# Designing a nanobody against a Hymenobacter STAS/SEC14 domain-containing protein

Target, the STAS/SEC14 domain-containing protein from Hymenobacter: MMVTSVAIPVGSFKNEAAHLSIHPAGFLHLTWLPGSASGAATRAVFEYILHALHALGYSKVLSDQRQMVPPSNEDTAWYVLDWLPRAAEQGYRYGALVSANHLFARLALHSISQQAMRQSTLVYQHFDREDVAIDWLLAQQ

Starting nanobody, numbered sequentially along its chain: QVQLQESGGGLVQAGGSLRLSCAASGSISDIDIAGWYRQAPGKQREFVAISSLGRTRYAGSVKGRFTISRDNAKNTVYLQMNSLEPEDTAVYYCNVDTILGDYWGQGTQVTVSA

Computed backbone of the complex, before any changes:
């Protein structure tokens, strides 16, 4: 039986919530933007991450959260209960998180990462510096 | 400060059912992530089910057999466990994770005999 699919081009993606690029060393590089983006914009970022992980066979994401504000409760529930299981199924394994500057965002995002690791084989690690985060991420296998 | 108390565990034959309850001493909000985890002897505690804002997620090993639900008026979280197998034998823990704190019950034993 032949499986036929229409390939969607994989490249950089951006909207008002975030910019995402494909790093040549084999991970997705995600930079969250300041301000409050709509839930639709935030979820579009995550859906594109799933597309890119699947198309490239990648397992690694660097997430620069420095400019994030606290996520909404609705987006948090969607991320933890809907998106994360799908991402893990696509082979997502390692997330390097560059910590948010906003105190309450930092606390919320830490809590979310702990929830993710309790429920899956995902490994998240928080960093203050992007270069250290990248070094850690490239060392994972 | 929230205290959690599980109940409903016990001994059951394979193929049987149990309903676990987790009573909270304070209010449980829809936004809180409420869930069940289990630990079999000699193993790490593992994820079973979670719920938040009307969404649910299950471990692959229990999907289709277990159902998490909650009654916020009673400050109670439930786990309906159907089609139980010996591999489901474990201590089951209730968890409520809030932005202010991460709370765990003391656990209830579930034993499924062949």
């Amino acid at each position: 039986m032949m499986v036929t699919s229409v390939a969607i081009p994989v490249g950089s993606f951006k909207n008002e919530a975030a910019h995402l690029s494909i790093h040549p060393a084999g991970f997705l590089h995600l930079t969250w933007l300041p301000g409050s983006a709509s839930g639709a914009a935030t979820r579009a970022v995550f859906e594109y991450i799933l597309h890119a992980l699947h198309a490239l066979g990648y397992s690694k994401v660097l997430s620069d959260q420095r400019q994030m504000v606290p996520p909404s409760n609705e987006d948090t529930a969607w991320y933890v209960l809907d998106w994360l299981p799908r991402a893990a199924e696509q082979g997502y394994r390692y997330g390097a998180l560059v910590s948010a500057n906003h105190l309450f965002a930092r606390l919320a995002l830490h809590s979310i990462s702990q929830q993710a690791m309790r429920q899956s084989t995902l490994v998240y690690q928080h960093f203050d510096r992007e270069d250290v985060a990248i070094d850690w991420l490239l060392a994972q296998q | 400060q929230v205290q959690l108390q599980e109940s409903g565990g016990g001994l059951v034959q394979a193929g049987g059912s149990l309903r676990l309850s987790c009573a909270a001493s304070g209010s449980i909000s829809d936004i809180d992530i409420a869930g069940w985890y289990r630990q079999a002897p000699g193993k790490q505690r593992e994820f079973v089910a979670i719920s938040s804002l009307g969404r649910t997620r299950y471990a692959g090993s229990v999907k289709g057999r277990f159902t998490i639900s909650r009654d916020n008026a009673k400050n109670t979280v439930y786990l309906q466990m159907n089609s139980l197998e010996p591999e489901d034998t474990a201590v089951y823990y209730c968890n409520v994770d809030t932005i202010l704190g991460d709370y765990w019950g003391q656990g209830t034993q579930v034993t499924v005999s062949a």

All structures and binding outcomes here are a computer model's predictions about the interface, not measurements.

## 1. What does Thr56Ala do in the binder's CDR2?

It is predicted to diminish binding, so the starting design remains the reference, the best design so far. Thr56 only grazes target Leu81, and the alanine variant cannot be placed reliably on the target. So slight a contact does not explain the loss.

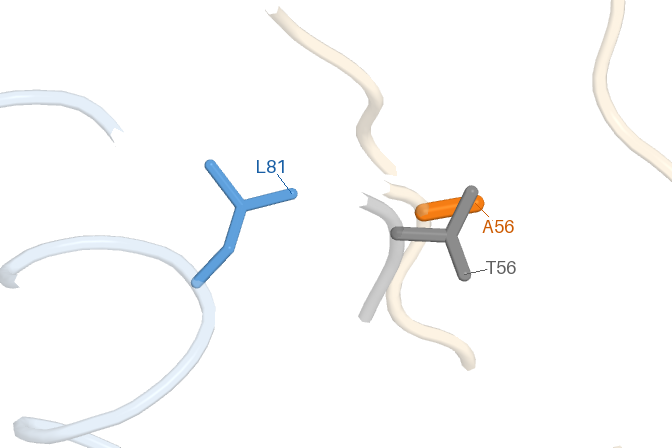
Thr56Ala beside target Leu81, with the old side chain gray, the new one orange and the target residue blue. Only one of the repeated predictions is pictured each time, with dashes for its possible hydrogen bonds; the discussion ignores those that don't recur across predictions.

## 2. How do Ile33Arg and Asn95Phe fare together?

The pair brings a large predicted loss and is dropped. In the reference, Ile33 in CDR1 rests against target Val80 and Gln115, while Asn95 in CDR3 hydrogen-bonds to target Arg118. The variant has no dependable binding geometry. A charge beside valine or the loss of a polar partner for arginine could be responsible.

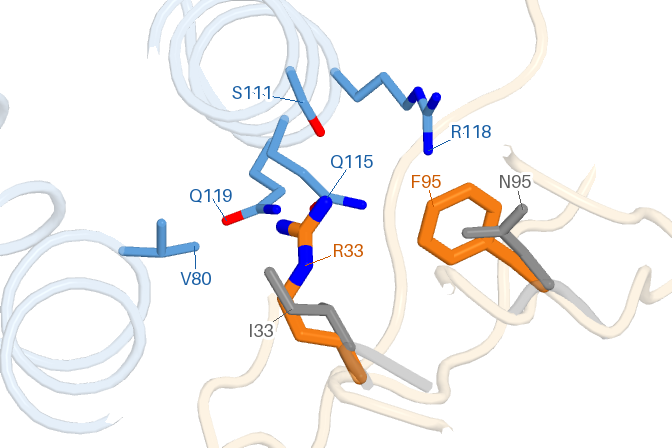
Ile33Arg and Asn95Phe laid onto the earlier pose, near target Val80, Gln115 and Arg118.

## 3. What follows from Arg57Thr in CDR2?

This replacement is predicted to be highly damaging and is not kept. Arg57 lies against target Pro85 and Gln119, hydrogen-bonding to the glutamine's backbone and side chain. The variant's placement is uncertain, but threonine is probably too short to make those bonds.

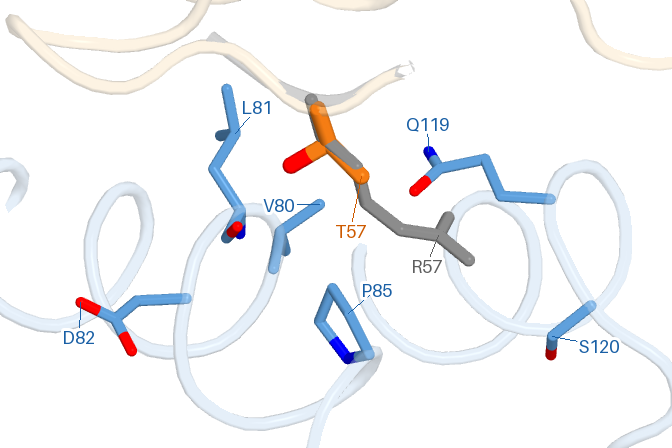
Arg57Thr laid onto the earlier pose, near target Leu81, Pro85 and Gln119.

## 4. What is the effect of Asn95Met in CDR3?

A large predicted loss leaves the reference unchanged. Methionine removes the amide that hydrogen-bonds to target Arg118, and no reliable complex emerges. Both nonpolar residues tried here appear in much poorer designs, suggesting a need for a small polar side chain.

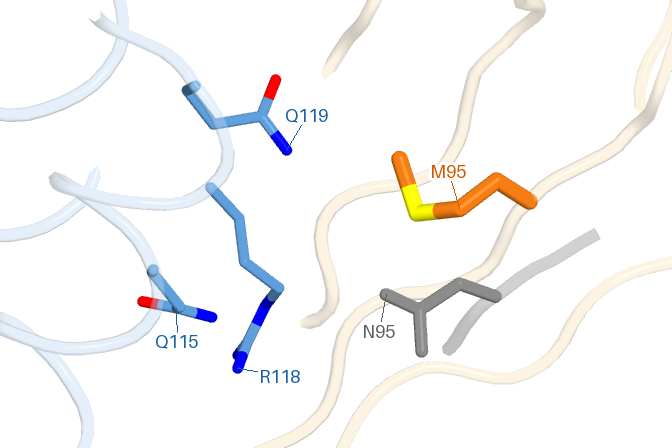
Asn95Met with target Gln115, Arg118 and Gln119.

## 5. What happens when Ile33Phe accompanies Ile99Val?

The combination is predicted to boost binding and becomes the reference. Phe33 keeps isoleucine's contacts with target Val80 and Gln115 and also reaches Thr76 and Leu81. Binder position 99, in CDR3, makes no lasting contact before or after. The ring's wider coverage of this helical surface is the likelier explanation, although the trial does not separate the replacements.

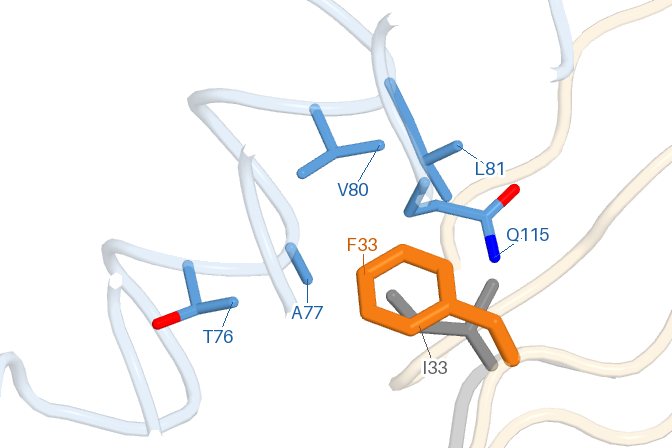
Ile33Phe with target Thr76, Val80, Leu81 and Gln115.

## 6. How does the design respond to Phe33Ser?

Serine is predicted to be strongly deleterious, so phenylalanine stays. The ring spanning target Thr76, Val80, Leu81 and Gln115 is gone, and the model cannot settle on a bound arrangement. A small polar side chain presumably leaves this largely hydrophobic patch uncovered.

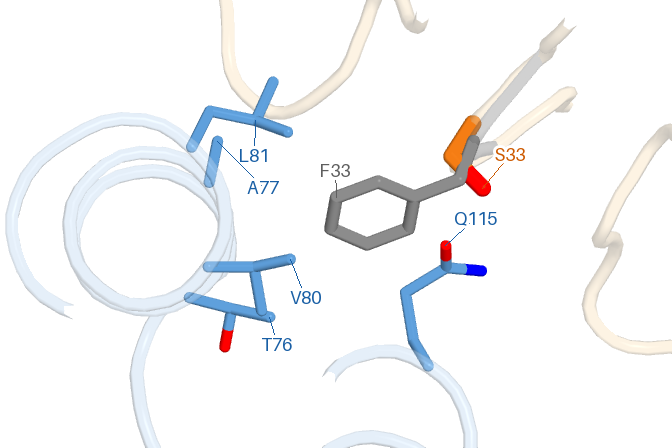
Phe33Ser laid onto the earlier pose, near target Thr76, Val80, Leu81 and Gln115.

## 7. What does Asp32Phe do in CDR1?

It is predicted to be roughly neutral and is not carried forward. Asp32 has no consistent partner, whereas phenylalanine touches target Asn73, Thr76 and Ala77. Binder Ser52 also settles against target Leu81, but binder Ile31 loses target Asn73. These changes may offset one another: added contact need not improve a design.

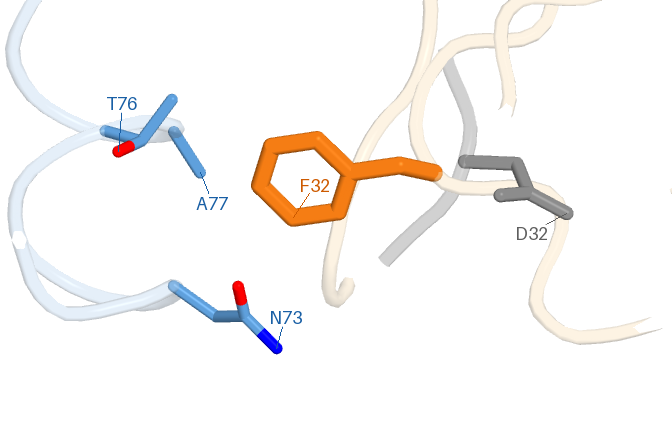
Asp32Phe with target Asn73, Thr76 and Ala77.

## 8. How does Arg57Ser compare with the reference?

It is predicted to diminish binding sharply, and arginine is retained. Arg57 supplies packing against target Pro85 and hydrogen bonds to Gln119, while the serine variant yields no trustworthy pose. As with threonine, a short hydroxyl-bearing side chain seems a poor substitute for arginine's long reach.

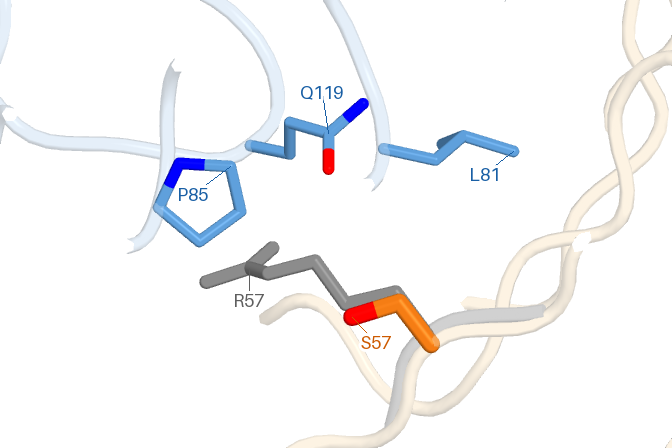
Arg57Ser laid onto the earlier pose, near target Leu81, Pro85 and Gln119.

## 9. What comes of Phe33Trp?

The result is a predicted gain, and Trp33 enters the reference. It meets the same target residues as phenylalanine: Thr76, Val80, Leu81 and Gln115. With the partners unchanged, the benefit may come from the larger indole ring covering them more fully.

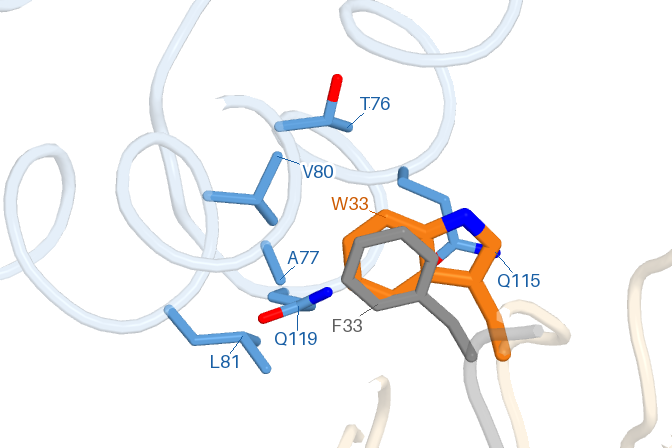
Phe33Trp with target Thr76, Val80, Leu81 and Gln115.

## 10. What is the effect of Asp102Glu in CDR3?

It is predicted to be very damaging, so aspartate stays. Glutamate preserves the salt bridge to target Arg118 and adds packing against it, but binder Asn95 loses its hydrogen bond to that arginine. The extra methylene may disturb a closely fitted polar network, where geometry matters as well as charge.

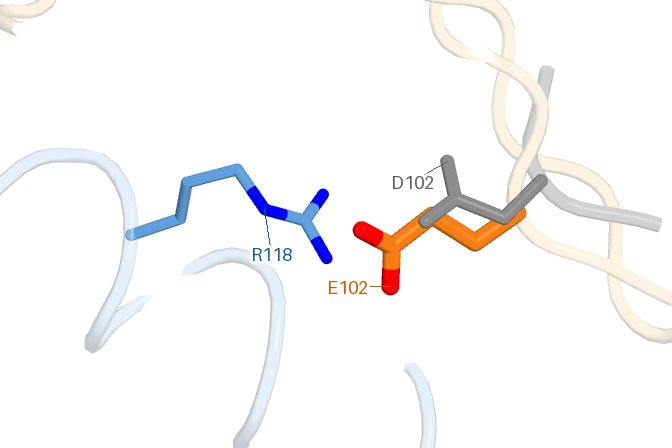
Asp102Glu with target Arg118.

## 11. How do Trp33Leu and Ser52Lys fare together?

They give a predicted loss, and neither is kept. Of tryptophan's target partners, Leu33 retains only Gln115. In CDR2, Ser52 merely brushes target Ala77 and Leu81, whereas Lys52 lies along Thr76, Ala77, Val80 and Leu81 and hydrogen-bonds to Gln115.

Among other shifts, binder Asp32 gains a hydrogen bond to target Gln115, and binder Arg55 loses its salt bridge to target Asp82. A flexible lysine may cover the hydrophobic patch less well than a ring, though neither replacement is tested alone.

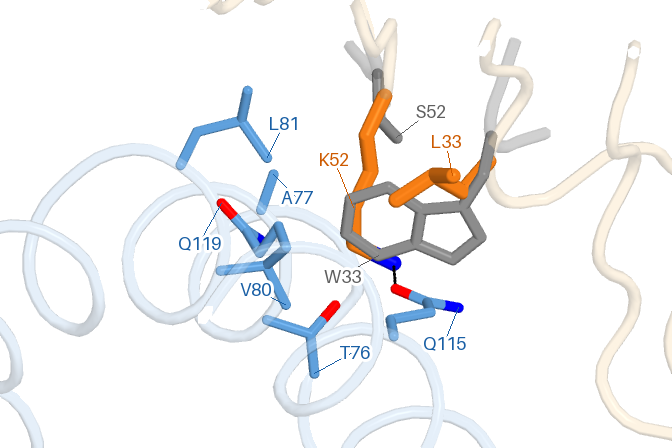
Trp33Leu and Ser52Lys with target Thr76, Ala77, Val80, Leu81 and Gln115.

## 12. What does Ile50Val do in CDR2?

Valine is predicted to be tolerated, with about the same binding, and the reference keeps isoleucine. Both touch target Gln119, so the extra methyl group appears dispensable. Binder Arg57 loses its hydrogen bond to that glutamine's side chain at little apparent cost.

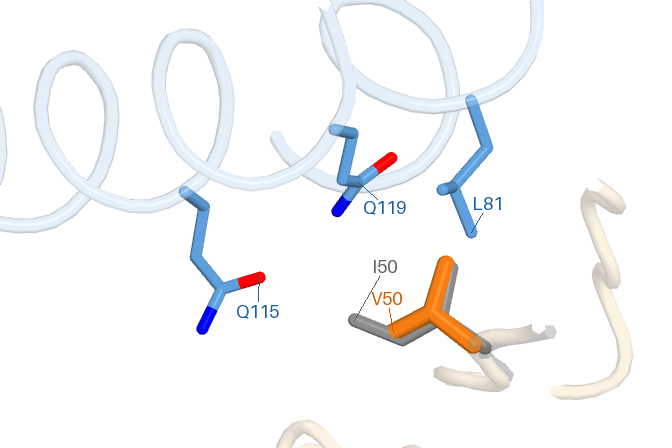
Ile50Val with target Leu81, Gln115 and Gln119.

## 13. What follows from pairing Arg55Lys with Arg57Phe?

This CDR2 pair is predicted to be severely deleterious and is discarded. Arg55 lies against target Ala77, Trp78 and Leu81 and forms a salt bridge with Asp82, despite the like charge of nearby Arg43. Binder Arg57 contacts target Pro85 and donates hydrogen bonds to Gln119, which a phenyl ring cannot do. The variant cannot be positioned with confidence, and the effect of Lys55 itself remains unknown.

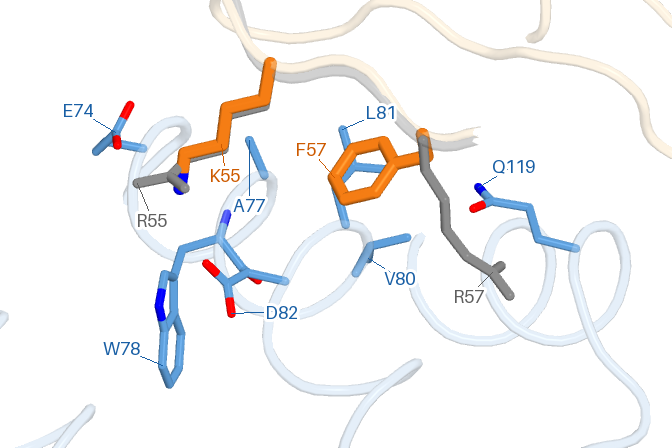
Arg55Lys and Arg57Phe laid onto the earlier pose, near target Trp78, Leu81, Asp82 and Gln119.

## 14. How does the design respond to Ser52Tyr?

Tyrosine is predicted to be advantageous and joins the reference. Where serine only skims target Ala77 and Leu81, the ring rests on Thr76 and Ala77, and Tyr52 hydrogen-bonds to target Asn73. Binder Arg57 also gains contact with target Leu81.

In exchange, binder Ile31, Trp33 and Arg55 lose target Asn73, Thr76 and Trp78, respectively. An aromatic ring with a polar tip apparently suits this partly polar stretch of helix well enough to outweigh those losses.

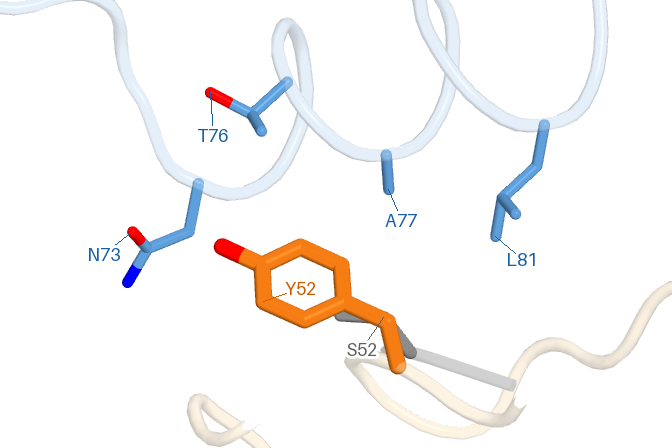
Ser52Tyr with target Asn73, Thr76, Ala77 and Leu81.

## 15. What happens when Asp32Phe accompanies Arg57Leu?

The predicted loss is large, and the reference stands. Neither residue at binder position 32 makes a lasting contact here. Leu57 still touches target Pro85 but gives up Leu81 and the hydrogen bond to the Gln119 backbone. Nearby contacts rearrange, with binder Trp33 trading target Leu81 for Thr76. Since Asp32Phe alone is about neutral on an earlier reference, losing arginine is the more plausible cause.

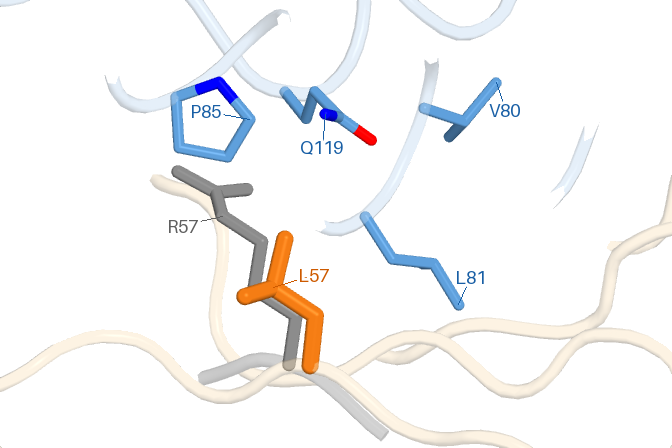
Arg57Leu with target Val80, Leu81, Pro85 and Gln119.

## What does this target want from a binder?

The best design comes from trial 14 and carries Ile33Trp, Ser52Tyr and Ile99Val. It shows a large predicted gain over the start, with a confidently modelled interface.

Final nanobody: QVQLQESGGGLVQAGGSLRLSCAASGSISDIDWAGWYRQAPGKQREFVAISYLGRTRYAGSVKGRFTISRDNAKNTVYLQMNSLEPEDTAVYYCNVDTVLGDYWGQGTQVTVSA

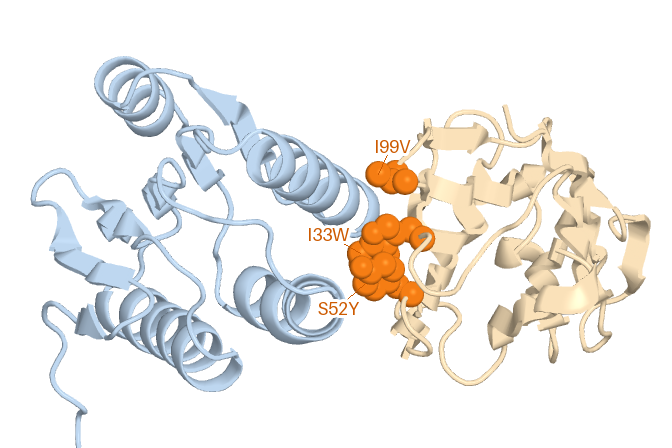
The whole final complex, with the target pale blue, the binder pale orange and side chains that differ from the start as orange spheres.

The predictions favor aromatic coverage of the target's helical surface. Tryptophan at binder position 33 covers target Val80, Leu81 and Gln115, while tyrosine at 52 combines packing with a hydrogen bond to target Asn73. Binder Leu53 and Arg55 add contact around target Ala77. Val99 is carried along without evidence of its own benefit.

They also favor keeping the binder's polar anchors. Arg57 reaches the backbone of target Gln119, a residue also touched by binder Phe47 and Ile50. Binder Asn95, Asp97 and Asp102 surround target Arg118 with short polar or acidic side chains, supported by framework Tyr37.

The predictions argue against shrinking position 33, replacing Arg57, making position 95 nonpolar or lengthening Asp102. Positions 32 and 50 appear more forgiving, though the replacements tried there offer no predicted gain.